Interviewer: One leucine on a strand of the target lies beneath a cluster of binder phenylalanines. What are these proteins?

The target, a DUF4595 domain-containing protein from Prevotellaceae: MKINRVFFTIIMLWYANCSFAQSFHDMLLENVKGSVKSITYKRSEGSEYVTFAKDGKIGKKDIFSPVYNKDGYLIKCKSLLLGHIGETTFIYKNNNVEISRTEIGGGLFTIHYIYNTDGTVYQEVQSLEKGNIKQTAIYTFKYHKFDSHGNWNTRTVYCGENSFFDHRVMTYWK

The starting minibinder: MRRFFRRLRRFLQYLSIDDLFELLFKAFKLMKELEKSINDDDDDETTEEKKEIIKVLEAIIRFLFRKFFGFIDIDDDDDDE

Computed backbone of the complex, before any changes:
């Protein structure tokens, strides 16, 4: 059965390359794949938007001073966060974000991502540190609906004994 | 709930970074204290009230994390429904 796994792997790599040829991998920040043009998050506090250029670069006006590695992965940027400037670094593993760290105002916010075998996020382990205080929260995700491009539309987010519903809609280039 | 978070967002834009961290840590502390208190011999009504407050606190913490550390374009048109 080794031939079937190698064949499947080659097909998956071929489809990824044929489906889009992007110079930048910013879509990994939102855990989406394909030629995504926009994401609308339908949140209880109102709709939130993320856009991407055809080349895969994230189109957010409050992200600036980006630093990319030679392969087009965003490894560092500055952000305007509720009127304050933070700096975020990213570490990647297996073509996904493994760790993001945001430094702002003497504090540190860290997300460690754990993935399902299908590439969706299984868990986020989040910590917030400032001075001698540290708080940690673990978010676990269960997915319900996917669109025709294999990106999730609905999920339930669990944290402790609480849960909430998460809903997004994507648009695509061409 | 949408109007609450919109008012909260407007309030938060006037806070210093230290005030934002203080708000976050106080919300965590209160949530943890309420969670610990549920193991007492409270009646069912009191237990449910504590659980509801914990849910609201968790929603506030999650909202602050998204606005504070998320890569979200907040270009609201102020469309209330």
């Amino acid at each position: 059965m080794k031939i079937n796994r190698v064949f499947f792997t080659i097909i998956m790599l071929w489809y990824a390359n044929c489906s889009f040829a992007q110079s930048f991998h910013d879509m990994l920040l939102e855990n989406v794949k394909g030629s995504v043009k926009s994401i609308t998050y339908k949140r209880s506090e109102g709709s939130e938007y993320v856009t991407f250029a055809k080349d895969g670069k994230i189109g957010k006006k409050d992200i600036f001073s980006p630093v990319y590695n030679k392969d087009g992965y965003l490894i560092k940027c500055k952000s305007l966060l509720l009127g304050h400037i933070g700096e975020t670094t990213f570490i990647y593993k297996n073509n996904n974000v493994e760790i993001s760290r945001t430094e702002i105002g003497g504090g540190l916010f860290t997300i460690h991502y754990i993935y399902n075998t299908d590439g969706t996020v299984y868990q986020e382990v989040q910590s917030l540190e400032k001075g001698n205080i540290k708080q940690t929260a673990i978010y676990t995700f269960k997915y319900h609906k996917f669109d025709s491009h294999g990106n999730w539309n609905t999920r339930t987010v669990y944290c402790g004994e609480n849960s909430f519903f998460d809903h997004r809609v994507m648009t695509y280039w061409k | 709930m949408r109007r609450f978070f919109r008012r909260l967002r407007r309030f938060l834009q006037y806070l210093s970074i230290d005030d934002l961290f203080e708000l976050l840590f106080k919300a965590f502390k209160l949530m943890k204290e309420l969670e610990k208190s549920i193991n007492d011999d409270d009646d069912d009504e009191t237990t449910e009230e504590k659980k509801e407050i914990i849910k609201v606190l968790e929603a506030i913490i999650r909202f602050l994390f998204r606005k504070f550390f998320g890569f979200i374009d907040i270009d609201d048109d102020d469309d209330d429904e």

Designer: That leucine is the target's L128, in a hydrophobic patch with I104 and F109. Every structure and outcome here is a prediction, with no measured affinity behind it. Each mutant is built on the running best and compared with it, and its mutations are dropped unless it takes over.

Interviewer: What about F21K with F25M, in the binder's second helix?

Designer: The mutant ranks far lower. Both rings cover the target's L128 and K130, with F21 also reaching I104 and F25 reaching I133. Without them, no reliable pose emerges. Lost hydrophobic cover is a likely cause, though neither mutation is tested alone.

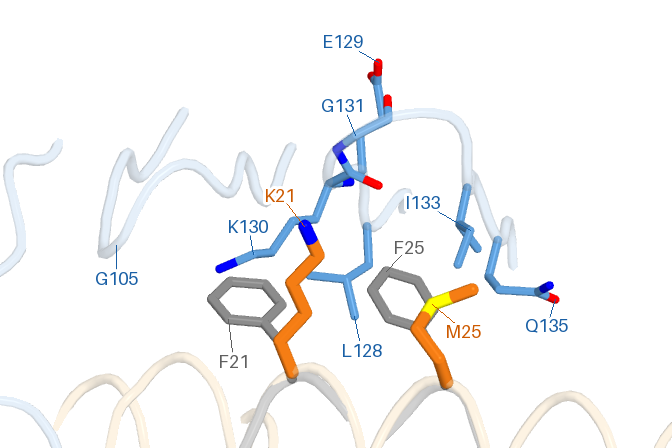
F21K and F25M overlaid on the earlier pose near L128, K130 and I133, with old side chains gray, new ones orange and target residues blue. These views use one predicted model apiece and draw its polar contacts as dashes; the text follows the consensus of the predictions, so the two can differ.

Interviewer: And I17L with L24W, in the same helix?

Designer: That is predicted to be neutral. L17 keeps the target's H84 and I104 but loses G105, while W24 keeps L128 and adds Q135. Both positions stay hydrophobic, which may be why little changes.

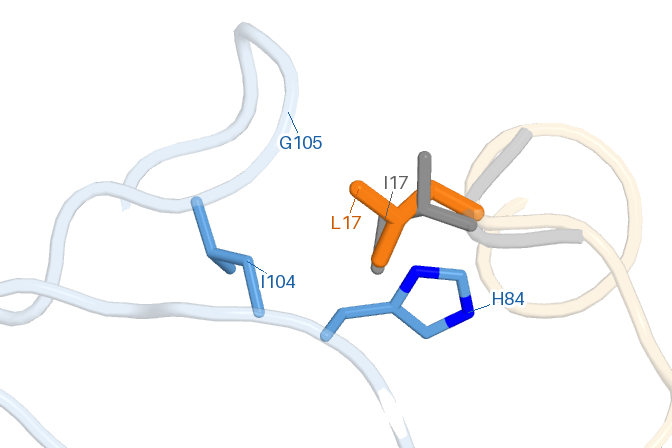
I17L beside the target's H84, I104 and G105.

Interviewer: How do R62W and R66E fare in the third helix?

Designer: They rank about level. W62 extends from the target's F164 to Y139 and V157. R66 forms salt bridges with the target's E45 and E48 but sits near the like-charged R43; E66 pairs with R43 instead. Gains and losses may cancel.

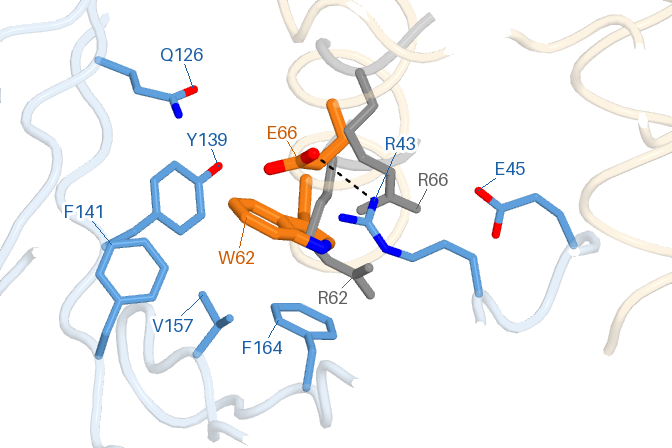
R62W and R66E among the target's R43, E45, Y139 and F164.

Interviewer: What do K55R and F69M do in that helix?

Designer: No real change is predicted. K55 has no steady partner, and R55 only grazes the target's N162 and S163. M69 trades the ring's contacts with T102, F109 and L128 for I111, so that ring seems dispensable.

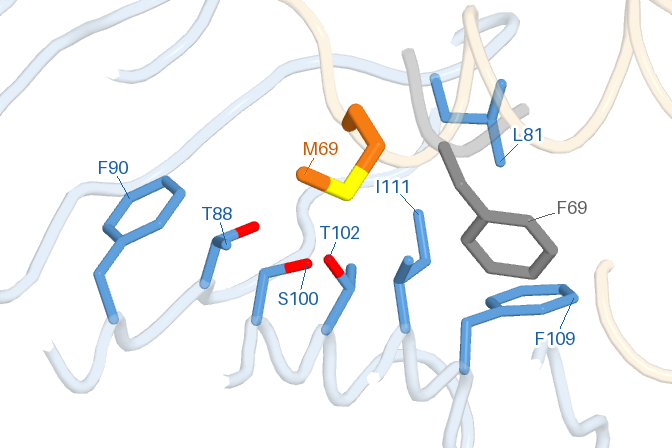
F69M near the target's T102, F109 and I111.

Interviewer: And R66M with F69S?

Designer: A large predicted gain, making this the running best. M66 lies against the target's R43 and E45 without a charge, while the small S69 keeps F109. The binder's K55 also gains a backbone hydrogen bond to N162. Relief of repulsion or crowding could contribute, but neither mutation can take the credit alone.

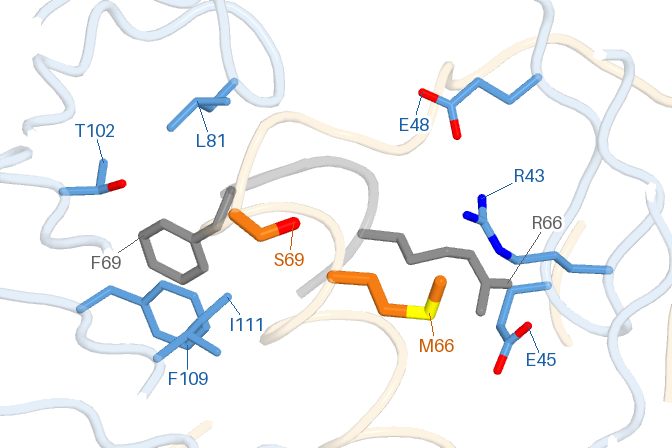
R66M and F69S with the target's R43, E45, T102 and F109.

Interviewer: What happens with K55T?

Designer: It is predicted to diminish binding. K55 rests against the target's E161 and N162, whereas threonine hardly reaches N162. The binder's E58 also loses its hydrogen bond to the E161 backbone. A long side chain seems to help hold this edge.

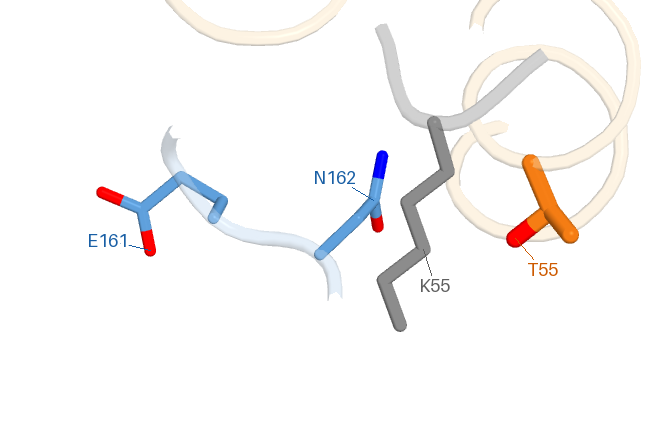
K55T beside the target's E161 and N162.

Interviewer: And M66E?

Designer: It ranks much lower. Methionine's packing against the target's R43 and E45 gives way to no dependable pose. Repulsion from E45 is plausible, but E66 is tolerated alongside W62 and F69, so its effect appears to depend on its neighbors.

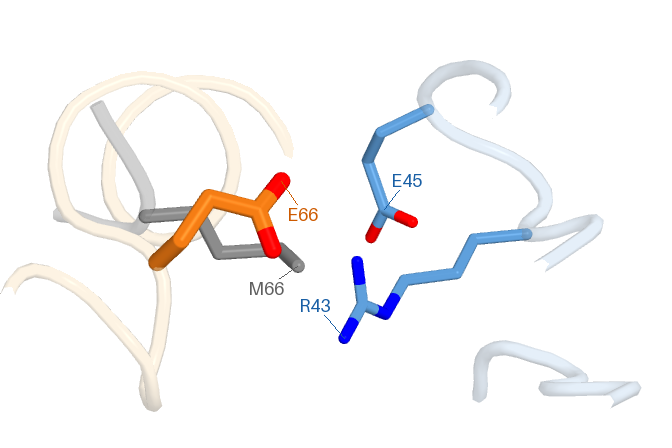
M66E overlaid on the earlier pose by the target's R43 and E45.

Interviewer: What about E58R in the third helix, with F71P in the loop after it?

Designer: The pair is predicted to be neutral. R58 gives up hydrogen bonds to the target's E161 and N162 backbone, but still bonds to N162 and reaches C159 and F164. P71 keeps I63 while losing K60 and F90. The contacts don't explain why those losses cost so little.

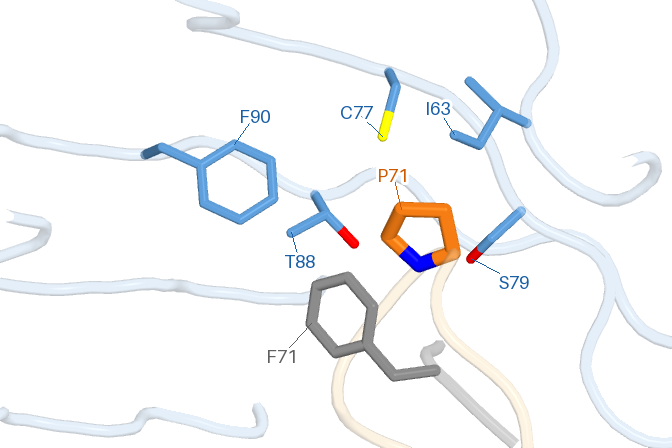
F71P near the target's I63 and F90, with the old binder overlaid on the new pose.

Interviewer: And I17L by itself?

Designer: It is predicted to boost binding and becomes the running best. Leucine touches the same target residues as isoleucine: H84, I104 and G105. Its better helix propensity might matter, but the contacts offer no clear reason, and the earlier pairing with L24W shows no gain.

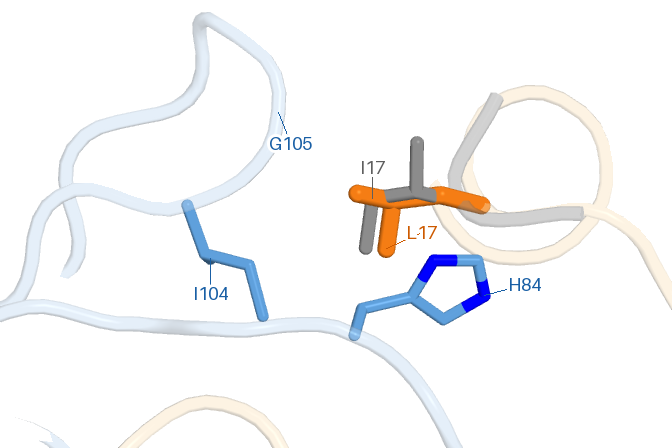
I17L against the target's H84, I104 and G105.

Interviewer: How about F68I in the third helix, with I74W in the loop?

Designer: A large predicted loss. F68 spans the target's I104, F109 and L128, and I74 lies against E45 and G46. The mutant has no trustworthy pose. Isoleucine may underfill the patch, or tryptophan may crowd the loop.

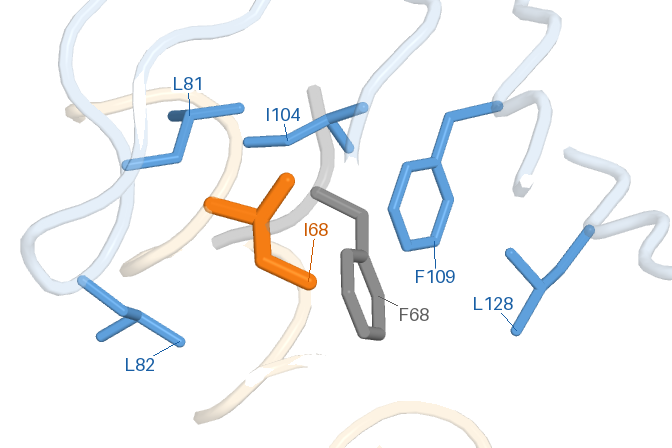
F68I near the target's I104, F109 and L128.

Interviewer: And L20W in the second helix, with G70Y in the loop?

Designer: They are predicted to be strongly deleterious. L20 touches the target's L82, and G70 makes a backbone hydrogen bond to S79. With both enlarged, the placement becomes uncertain. Either ring could clash, and glycine may allow a turn that tyrosine resists.

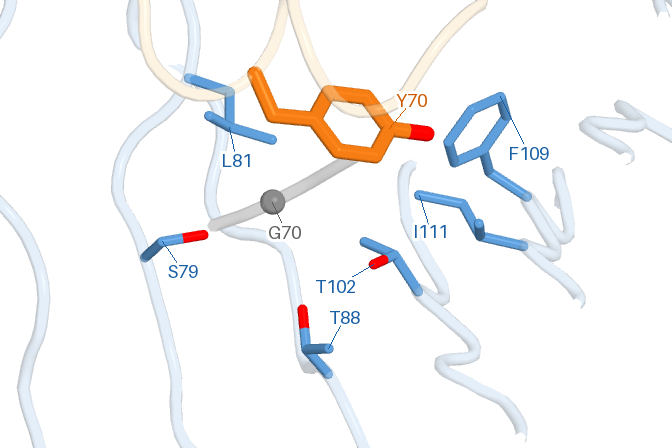
G70Y overlaid on the earlier pose near the target's S79 and L81.

Interviewer: What does A59L do in the third helix?

Designer: The ranking barely moves. Alanine and leucine both touch the target's F164, so the extra bulk seems to fit without adding much.

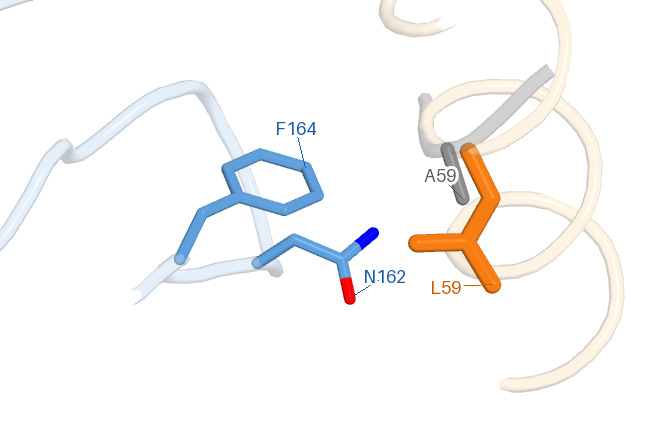
A59L beside the target's N162 and F164.

Interviewer: And D73N, in the loop?

Designer: It ranks far lower. D73 sits against the target's K61, close to the like-charged D62. Asparagine removes that repulsion and bonds to the K61 backbone, yet the binder's F5 loses F164 and its F28 loses T136. The charge may help near K60 and K61, though local contacts don't explain so large a drop.

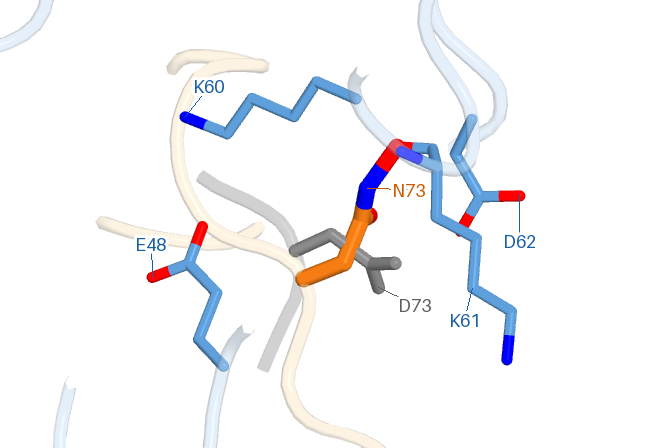
D73N among the target's K60, K61 and D62.

Interviewer: What about K55N with E58H?

Designer: Predicted binding falls sharply. N55 still bonds to the target's N162, but H58 turns toward Y139, C159 and F164. Both leave E161, and the pose shifts. Losing the hold on that loop may be responsible.

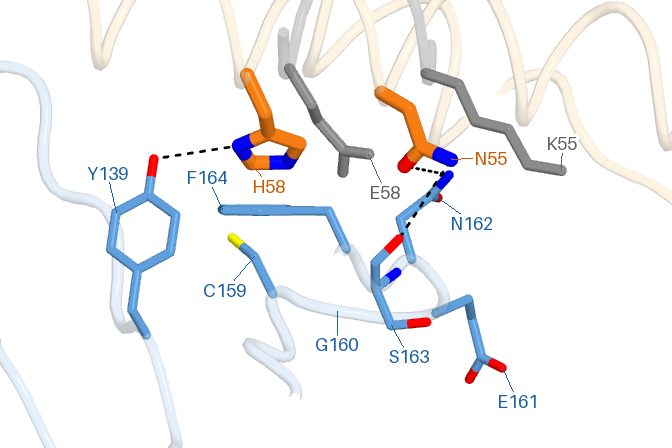
K55N and E58H near the target's Y139, E161 and N162.

Interviewer: And F68R with S69K?

Designer: That brings a steep predicted loss. R68 leaves the target's I104, F109 and L128, only brushing L81 and T102. K69 gives up serine's backbone hydrogen bond to T102 and touches I111, and the binder moves. Charges probably suit this greasy surface poorly.

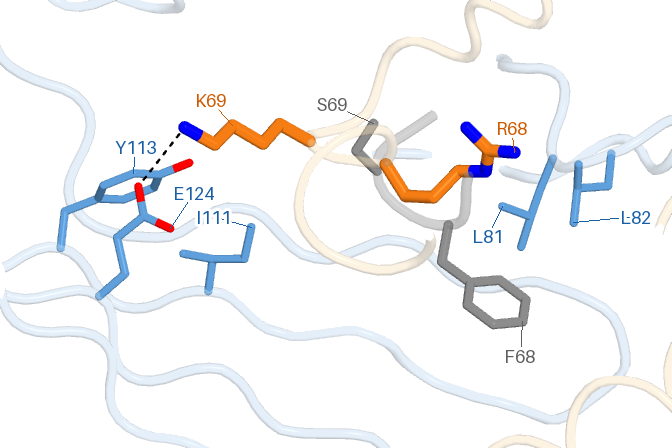
F68R and S69K near the target's L81 and I111, with the old binder overlaid on the new pose.

Interviewer: How does F63M fare in the third helix?

Designer: It ranks much lower. F63 packs against the target's E45, while methionine only skims E45 and L81, and the pose shifts. The rigid ring may brace the binder in a way a flexible chain cannot.

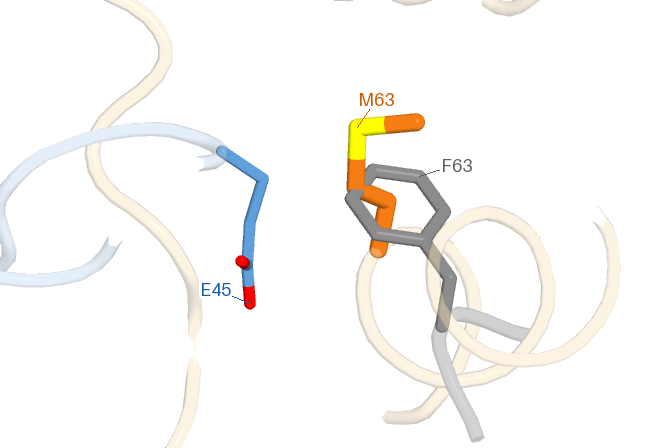
F63M beside the target's E45.

Interviewer: Which design comes out best overall?

Designer: The one carrying I17L, R66M and F69S, which ranks far above the start and has a confidently predicted interface.

Its sequence: MRRFFRRLRRFLQYLSLDDLFELLFKAFKLMKELEKSINDDDDDETTEEKKEIIKVLEAIIRFLFMKFSGFIDIDDDDDDE

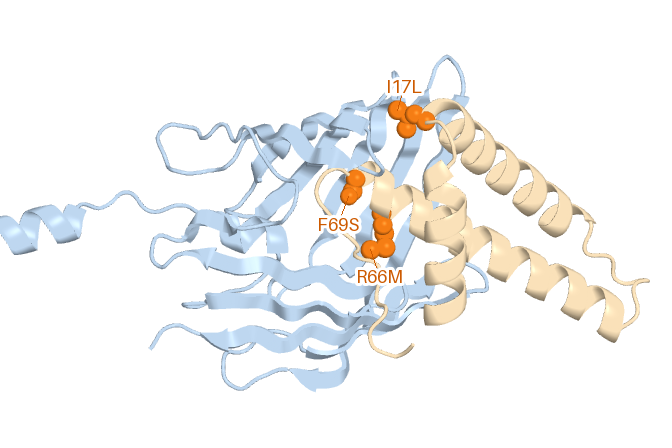
The final complex, with the target pale blue, the binder pale orange and the changed side chains as orange spheres.

Interviewer: So what does this target want from a binder?

Designer: The predictions favor hydrophobic cover over the target's I104, F109 and L128, supplied by the binder's F21, F25 and F68, with L17 beside H84. Near the target's R43 and E45, they favor the binder's F63 ring and an uncharged M66, the latter paired with a small S69. The binder's K55 and E58 suit the target's E161 and N162, while its loop does well with G70 and an acidic D73.

They argue against charges on the hydrophobic patch, shortening K55, neutralizing D73, and adding bulk at 20 and 70 together. Extra bulk at 24, 59 or 62 looks tolerated but brings no clear predicted gain. Where mutations come only in pairs, each position's individual role remains an inference.